# Mutations in an antibody Fv designed against a bacterial uracil DNA glycosylase superfamily protein

The Fv covers a largely helical surface of its target, a bacterial protein of the uracil DNA glycosylase superfamily. The light chain (LC) lies over the N-terminal helix, the heavy chain (HC) extends toward the C-terminal region, and both meet on a helix in between. All structures and binding outcomes described here come from computational prediction, not from measurement.

Target sequence: MPTLSQIKNAIMADPQNRTFTERGIEPLFAAPTSARINIVGQAPGVKAEQTRLYWNDKSGDRLREWLGVDREIFYHSDLFAVIPMDFYYPGKGKSGDLPPRKGFAEKWHPHILADLPNIELTILIGHYAQKYYLPENTLNVTETVKIT

Starting Fv: VH: DVQLQESGPSLVKPSQTLSLTCSVTGDSIRNMIWSWIRKFPGNRLEYMGFVNHYGKPSYNPSLKSRISITRDTSKNQYYLDLNSVTTEDTATYYCANFHLEYWGQGTLVTVSA VL: DIVLTQSPATLSVTPGNSVSLSCRASQSVINILHWYQQKSHESPRLLIKYASTLESGIPSRFSGSGSGTDFTLSINSVETEDFGMYFCQQGFLMPYTFGGGTKLEIK

The two are predicted to dock like this:
């Protein structure tokens, strides 16, 4: 869609993302109009950033196993939208990766989701995704799956 | 073809709650994001907020203590409630999709004693 | 809030001539700036999205340009149906905001 390219260009031009853009790092997300399943994770990991491919790590191996799909179907079938809480790897903290940046999803997710009319199922992975999408959430921080 | 239509009272007394309905036909509201906008006398437009496809709203901070945007997917409708209105809330109210491509016809709501 | 300042407030033009309408933002909206037309007793009509993309069904005499803080809507060879109000709107940061409008009227 022309609109999706313009949103991607706006993300890359946002001063908040300047250091990523200057390093040649593009935002990692997928939003094919035909997508029926939306996967909302927290943020790409370092391997996803390095390979320029979302969910290209051990967590992605587990996710595809849970979904019952191989890499060909996951990346190339256009069945999936992949719209994490931050489209960039936020870096490493003391005990793991840093959390997704505050405000990123609030700024960008409405623009992307508004053009996905065919979503039938949304998978919310992790506390940040659940907090953003669910109105009053007391759910366990380990995992929640929601069907739309 | 998506069509939106506002409905509700045209006259509301100060301190009451203004309640409007947007009826959507031609597509389901379930997987889209829906907005409310108002136009004051003198051609000033104000974006009021939206409700996302999971029912979670986002509001203009200037209204956040008074506004509620909700939806009912079984009726294919979404709603605006604005509490404690004053004469300054007199405006034409529009419903629209998130991209503001599809607009209702607008409904004039007058707040007067 | 991001303030959008439109100028001029009123623009008088003879049909067939070309015009440009200005929208200036108080801070960068990158390219997330949209243009609407509103005629008397009608709802707003989207013309241009993302500064320069013509909405489907809008005549090619309309075009948009600019980025950051300065944006322009251009109408080549204005037609009689083009008279009315024109608004810019930013969708970058909530609350999204509209400009005060430019009235396009026959000279």
């Amino acid at each position: 869609m022309p609109t999706l390219s313009q949103i991607k260009n706006a993300i890359m031009a946002d001063p908040q993302n300047r250091t990523f853009t200057e390093r040649g790092i593009e935002p990692l997300f997928a939003a094919p109009t035909s997508a029926r399943i939306n996967i909302v994770g927290q943020a790409p990991g370092v391997k996803a950033e390095q390979t320029r491919l979302y969910w290209n790590d051990k967590s992605g191996d587990r996710l595809r196993e849970w979904l019952g799909v191989d890499r060909e179907i996951f990346y190339h079938s256009d069945l999936f939208a992949v719209i994490p809480m931050d489209f960039y790897y936020p870096g490493k903290g003391k005990s793991g990766d840093l959390p997704p940046r505050k405000g990123f999803a609030e700024k960008w997710h409405p623009h992307i989701l508004a053009d996905l009319p065919n979503i039938e199922l949304t998978i919310l992975i992790g506390h940040y995704a659940q907090k953003y999408y669910l109105p009053e959430n007391t759910l366990n921080v380990t995992e929640t799956v929601k069907i739309t | 073809d998506v069509q939106l239509q506002e409905s509700g009272p045209s006259l509301v007394k100060p301190s009451q709650t203004l309640s409007l309905t947007c009826s959507v036909t031609g597509d389901s509201i379930r997987n889209m994001i829906w907005s409310w906008i108002r136009k004051f006398p003198g051609n000033r437009l104000e974006y009021m907020g939206f409700v996302n496809h999971y029912g979670k709203p986002s509001y203009n901070p200037s209204l956040k203590s008074r506004i509620s945007i909700t939806r009912d997917t079984s009726k294919n409708q979404y709603y605006l409630d604005l509490n404690s209105v004053t004469t300054e809330d007199t405006a034409t109210y529009y419903c629209a999709n998130f991209h503001l491509e599809y607009w209702g016809q607008g409904t004039l709501v007058t707040v007067s004693a | 809030d991001i303030v959008l300042t439109q100028s001029p407030a009123t623009l008088s033009v003879t049909p067939g001539n070309s015009v440009s309408l200005s929208c200036r933002a108080s801070q960068s909206v990158i390219n997330i700036l949209h243009w609407y037309q509103q005629k008397s007793h009608e709802s707003p009509r989207l013309l241009i999205k993302y500064a320069s993309t013509l909405e489907s069904g809008i005549p090619s005499r309309f075009s948009g340009s600019g980025s950051g803080t300065d944006f322009t809507l251009s109408i080549n060879s204005v037609e009689t149906e083009d008279f009315g109000m024109y608004f810019c709107q930013q969708g970058f940061l909530m609350p999204y905001t509209f400009g005060g409008g430019t009235k396009l009227e026959i000279k």

Residues are numbered sequentially along each chain, not by an antibody numbering scheme. Each candidate is built on and compared with the parent sequence, the best design up to that point.

## LC Gly91Ser

LC Gly91Ser, in CDR-L3, is predicted to be advantageous. Serine keeps the backbone hydrogen bond that glycine makes to target His111, while LC Tyr50 gains a hydrogen bond and packing with the same histidine. The small side chain may help settle the surrounding loops, although its own contacts do not explain the gain. This candidate becomes the parent sequence.

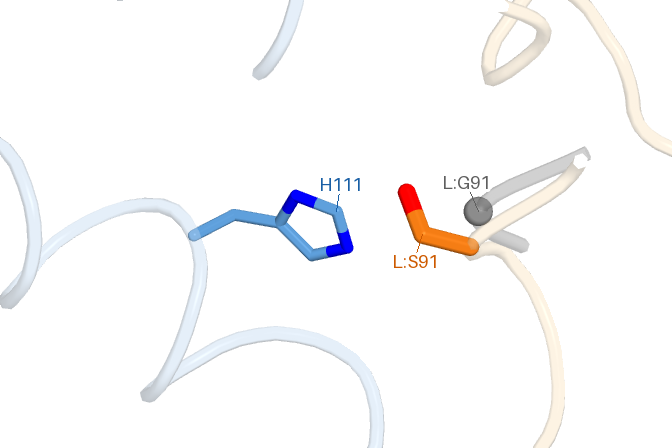
LC Gly91Ser beside target His111, with the old side chain in gray, the new one in orange and target residues in blue. Each close-up shows one of several predicted models, with close polar atoms joined by dashes; some don't hold up in repeat predictions, and the text doesn't count them.

## LC Thr53Gln and LC Ser91Tyr

With LC Thr53Gln and LC Ser91Tyr together, predicted binding is reduced. In CDR-L2, Gln53 trades the threonine's hydrogen bond to target Gln6 for bonds to target Thr3 and the Met1 backbone. LC Tyr91 keeps the backbone bond to target His111 and packs against it, while LC Tyr50 loses that packing. The chain terminus may be a poorer anchor, or the new ring may crowd its neighbor. Neither mutation is kept.

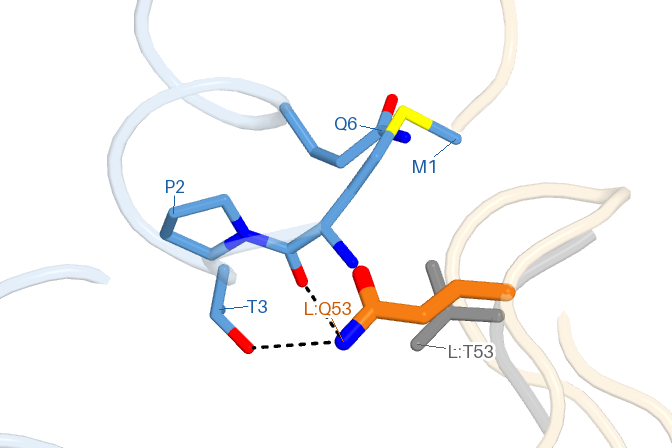
LC Thr53Gln near target Met1, Pro2, Thr3 and Gln6.

## HC Tyr54Val and LC Ile30Lys

Combining HC Tyr54Val with LC Ile30Lys is predicted to be severely damaging, and no reliable bound arrangement emerges. In the parent sequence, HC Tyr54 of CDR-H2 hydrogen-bonds to target Thr122 and packs against Thr122 and Tyr133. LC Ile30 of CDR-L1 rests on target Ala10, Ala13 and Asp14. Valine lacks tyrosine's reach and hydroxyl, and lysine brings a long, charged side chain to a mostly nonpolar patch. Either could be responsible, and both are discarded.

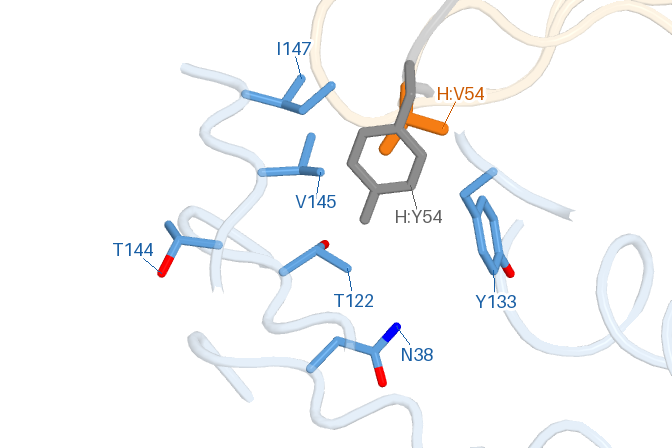
HC Tyr54Val with target Asn38, Thr122, Tyr133 and Ile147 among the surrounding residues.

## HC Asn31Thr

HC Asn31Thr, in CDR-H1, leaves predicted binding essentially unchanged. The asparagine's hydrogen bond to the backbone of target Ile119 gives way to faint contact with target Leu116, Pro117 and Ile119, suggesting that this bond contributes little. The parent sequence stands.

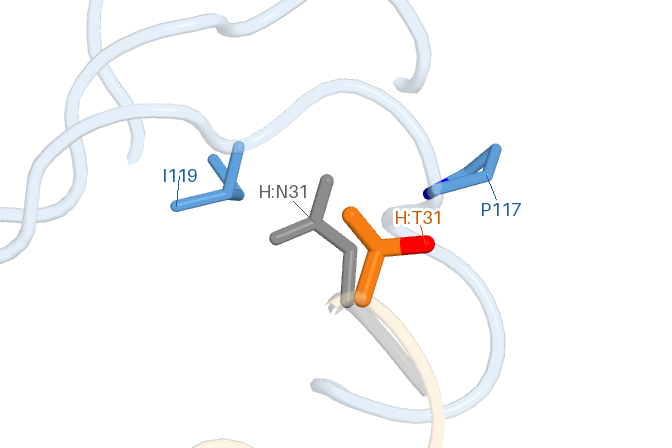
HC Asn31Thr next to target Pro117 and Ile119.

## HC Phe98Met and LC Phe92Met

Predicted binding is reduced for HC Phe98Met with LC Phe92Met. In CDR-H3, Phe98 packs on target Pro110, His111 and Ala114, whereas methionine misses His111. In CDR-L3, Phe92 lies against target Asp14, Lys107 and Trp108, whereas methionine only grazes Lys107. LC Ser52 gains a hydrogen bond to target Gln6, but HC Lys56 and LC Tyr50 lose some packing. Flat rings probably cover this helix better than flexible chains, though the two effects cannot be separated. Both phenylalanines stay.

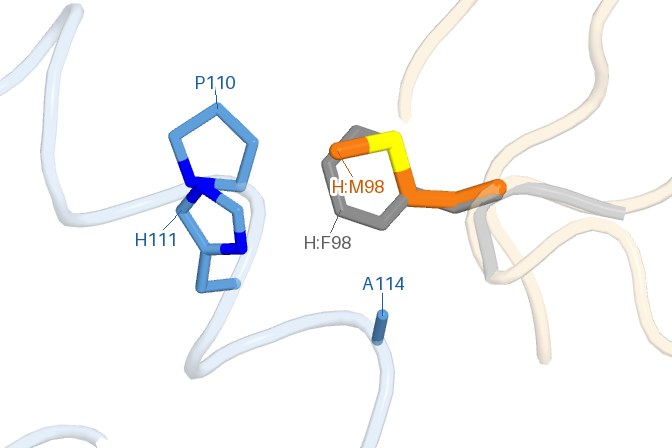
HC Phe98Met against target Pro110, His111 and Ala114.

## LC Ile30Phe

On its own, LC Ile30Phe is predicted to be strongly damaging. The ring keeps contact with target Ala13 and Asp14 but leaves Ala10 and reaches Pro15. LC Phe92 also loses its packing on target Asp14, and LC Tyr50 its packing on target His111. The ring appears too bulky for this site and may disturb nearby residues, so it is not adopted.

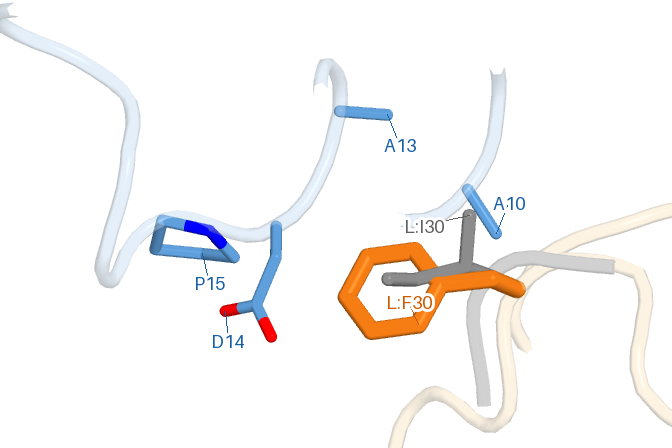
LC Ile30Phe beside target Ala10, Ala13, Asp14 and Pro15.

## HC Ser28Pro and LC Ile30Phe

Pairing HC Ser28Pro with LC Ile30Phe greatly reduces predicted binding. Neither serine nor proline at HC position 28, in CDR-H1, contacts the target consistently. LC Phe30 again reaches target Pro15, and LC Phe92 and Tyr50 lose the same contacts as before. Here the ring still touches target Ala10, so bulk is a likelier explanation than loss of that contact. The pair is set aside.

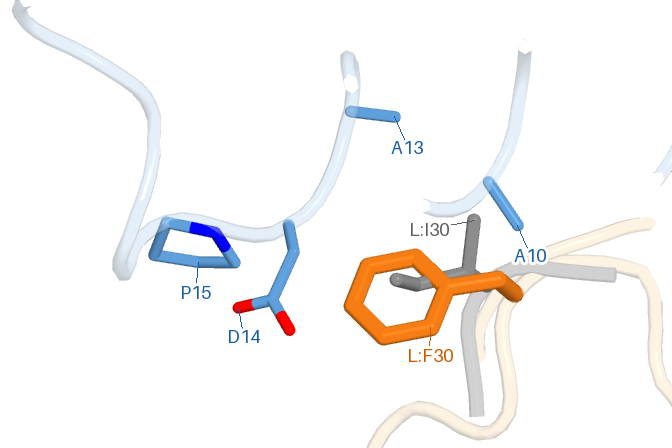
LC Ile30Phe, in the candidate with HC Ser28Pro, near target Ala10, Ala13, Asp14 and Pro15.

## LC Ile30Tyr and LC Tyr96Phe

LC Ile30Tyr with LC Tyr96Phe is predicted to be highly damaging. Tyr30 shifts from target Ala10 toward Pro15, and CDR-L3 position 96 loses its marginal contact with target Pro110. HC Lys56 gives up its bond to the target Lys131 backbone and its packing on Tyr133, and LC Tyr50 no longer packs on target His111. The result fits a size limit at LC position 30, although Phe96 may contribute. Neither is carried forward.

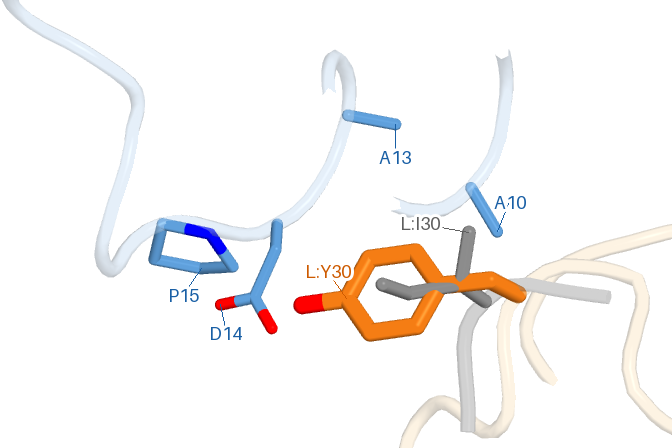
LC Ile30Tyr alongside target Ala10, Ala13, Asp14 and Pro15.

## HC Arg30Leu and LC Ile30Tyr

Predicted binding is sharply reduced by HC Arg30Leu with LC Ile30Tyr. In CDR-H1, Arg30 hydrogen-bonds to the backbone of target Thr148, which a leucine side chain cannot do, and Leu30 finds no lasting contact. LC Tyr30 again exchanges target Ala10 for Pro15, and LC Phe92 loses target Asp14. Since a ring alone at LC position 30 is so costly in prediction, the arginine's value remains uncertain. The parent sequence is retained.

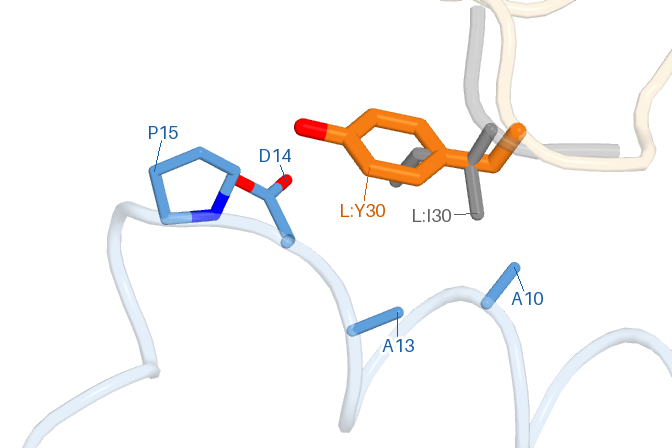
LC Ile30Tyr, in the candidate with HC Arg30Leu, near target Ala10, Ala13, Asp14 and Pro15.

## HC His53Gln and LC Ile30Thr

Predicted binding is improved by HC His53Gln with LC Ile30Thr. In CDR-H2, Gln53 still packs on target Leu113, though the histidine's bond to that backbone is absent in this model. LC Thr30 keeps target Ala10 and Ala13 and withdraws from Asp14. HC Tyr54 gains packing on target Thr148, while HC Lys56 and LC Tyr50 shed some contacts. A compact threonine plausibly suits the shallow alanine patch, but neither mutation can be credited alone. Both enter the parent sequence.

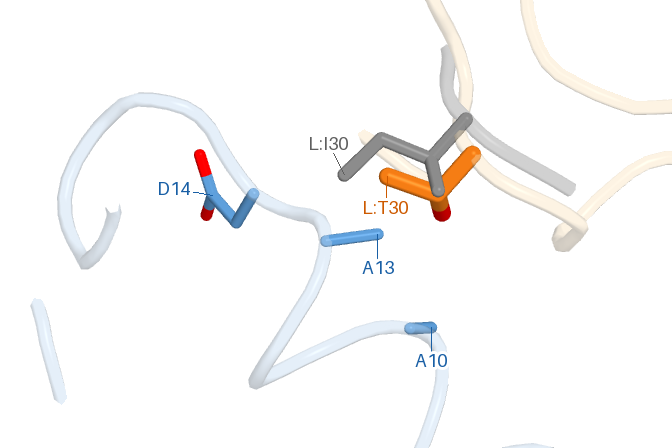
LC Ile30Thr facing target Ala10, Ala13 and Asp14.

## HC Phe98Asn and LC Tyr50Pro

HC Phe98Asn with LC Tyr50Pro is predicted to be severely damaging, leaving no dependable model of the complex. The pair removes the HC ring covering target Pro110, His111 and Ala114 and the CDR-L2 ring covering target Thr3, Gln6 and Ile7. Asparagine is small and polar, and proline may distort its loop, so packing on both helices probably suffers. Both mutations are dropped.

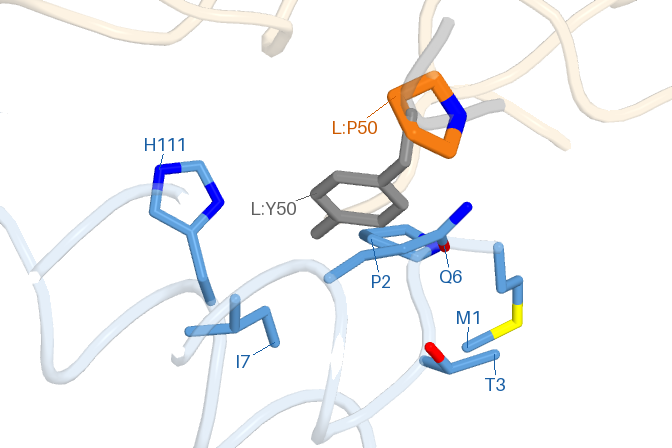
LC Tyr50Pro with target Thr3, Gln6, Ile7 and His111 among the nearby residues.

## HC His99Lys and HC Leu100Gly

The CDR-H3 pair HC His99Lys and HC Leu100Gly is predicted to be advantageous. His99 packs on target Ala114 and hydrogen-bonds to Asp115, whereas Lys99 packs on both and forms a salt bridge with Asp115. HC position 100 has no steady contact before or after, and HC Tyr54 trades packing on target Thr148 for Leu113. Charge pairing is a plausible source of the gain, although glycine may also let the loop adjust. Both join the parent sequence.

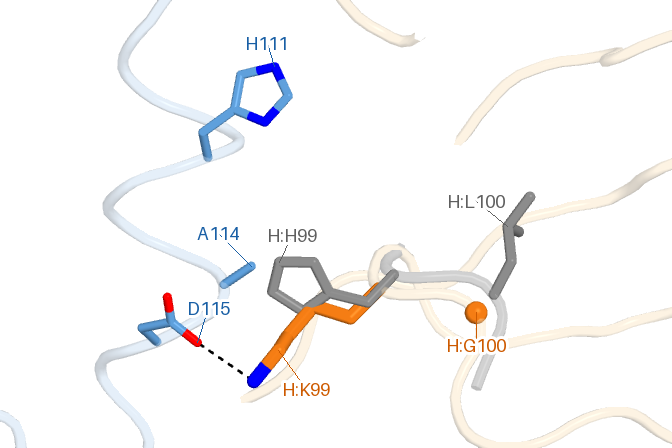
HC His99Lys and HC Leu100Gly near target His111, Ala114 and Asp115.

## HC Asn31Thr and LC Phe92Tyr

HC Asn31Thr with LC Phe92Tyr is predicted to be tolerated, with no clear gain. HC Thr31 keeps packing on target Pro117 but loses the bond that asparagine now makes to that backbone. LC Tyr92 preserves the ring's packing and adds hydrogen bonds to target Asp14 and Lys107. HC Lys56 and LC Tyr50 also gain hydrogen bonds, while Lys56 loses packing on target Tyr132. The new bonds may merely replace bonds to water. The parent sequence stays as it is.

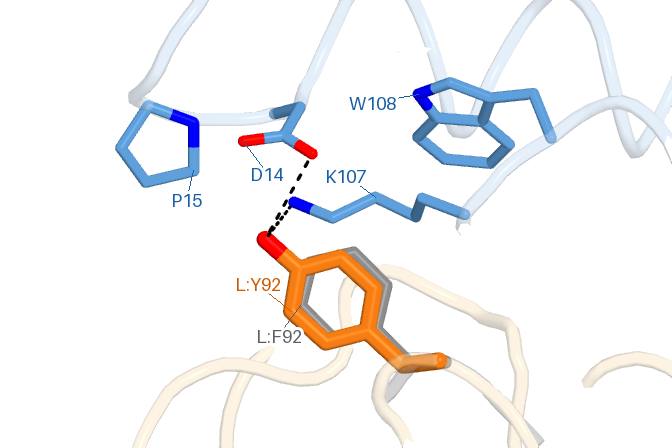
LC Phe92Tyr beside target Asp14, Pro15, Lys107 and Trp108.

## LC Ile32Val

For LC Ile32Val, in CDR-L1, predicted binding is about unchanged. Isoleucine touches target Ala10, Trp108 and His111, and the shorter valine keeps only Trp108. LC Tyr50 gains packing and a hydrogen bond with target His111, which may compensate. Isoleucine is retained.

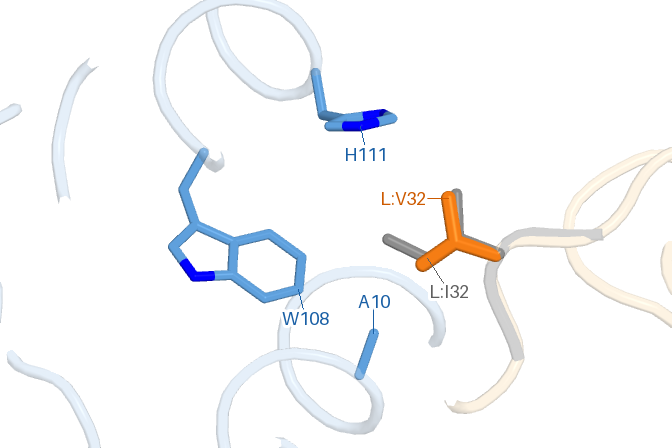
LC Ile32Val among target Ala10, Trp108 and His111.

## Final design and preferences of the target

The best design overall carries HC His53Gln, His99Lys and Leu100Gly, with LC Ile30Thr and Gly91Ser. Its predicted binding is greatly improved over the starting Fv, and its interface is modelled with confidence.

Final Fv: VH: DVQLQESGPSLVKPSQTLSLTCSVTGDSIRNMIWSWIRKFPGNRLEYMGFVNQYGKPSYNPSLKSRISITRDTSKNQYYLDLNSVTTEDTATYYCANFKGEYWGQGTLVTVSA VL: DIVLTQSPATLSVTPGNSVSLSCRASQSVTNILHWYQQKSHESPRLLIKYASTLESGIPSRFSGSGSGTDFTLSINSVETEDFGMYFCQQSFLMPYTFGGGTKLEIK

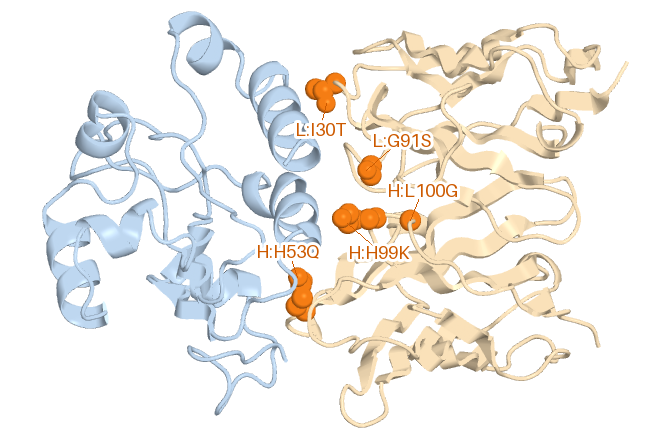
The final complex, with the target in pale blue, the Fv in pale orange and side chains that differ from the start as orange spheres.

On the target helix from Lys107 to Asp115, the predictions favor aromatic rings at HC 98 and LC 92, serine at LC 91, and a lysine at HC 99 facing target Asp115, alongside glycine at HC 100. On the N-terminal helix, they favor a compact residue such as threonine at LC 30, with LC Tyr50 and Thr53 around target Gln6 and isoleucine or valine at LC 32. Toward the C-terminus, the favored design places HC Gln53 on target Leu113 and HC Tyr54 against target Asn38, Thr122 and Tyr133. HC 31 accepts asparagine or threonine.

The predictions argue most clearly against an aromatic ring at LC 30. They also disfavor stripping the rings from HC 54, HC 98, LC 50 and LC 92, although these losses appear only in paired mutations. Extra hydrogen bonds do not by themselves ensure improved predicted binding.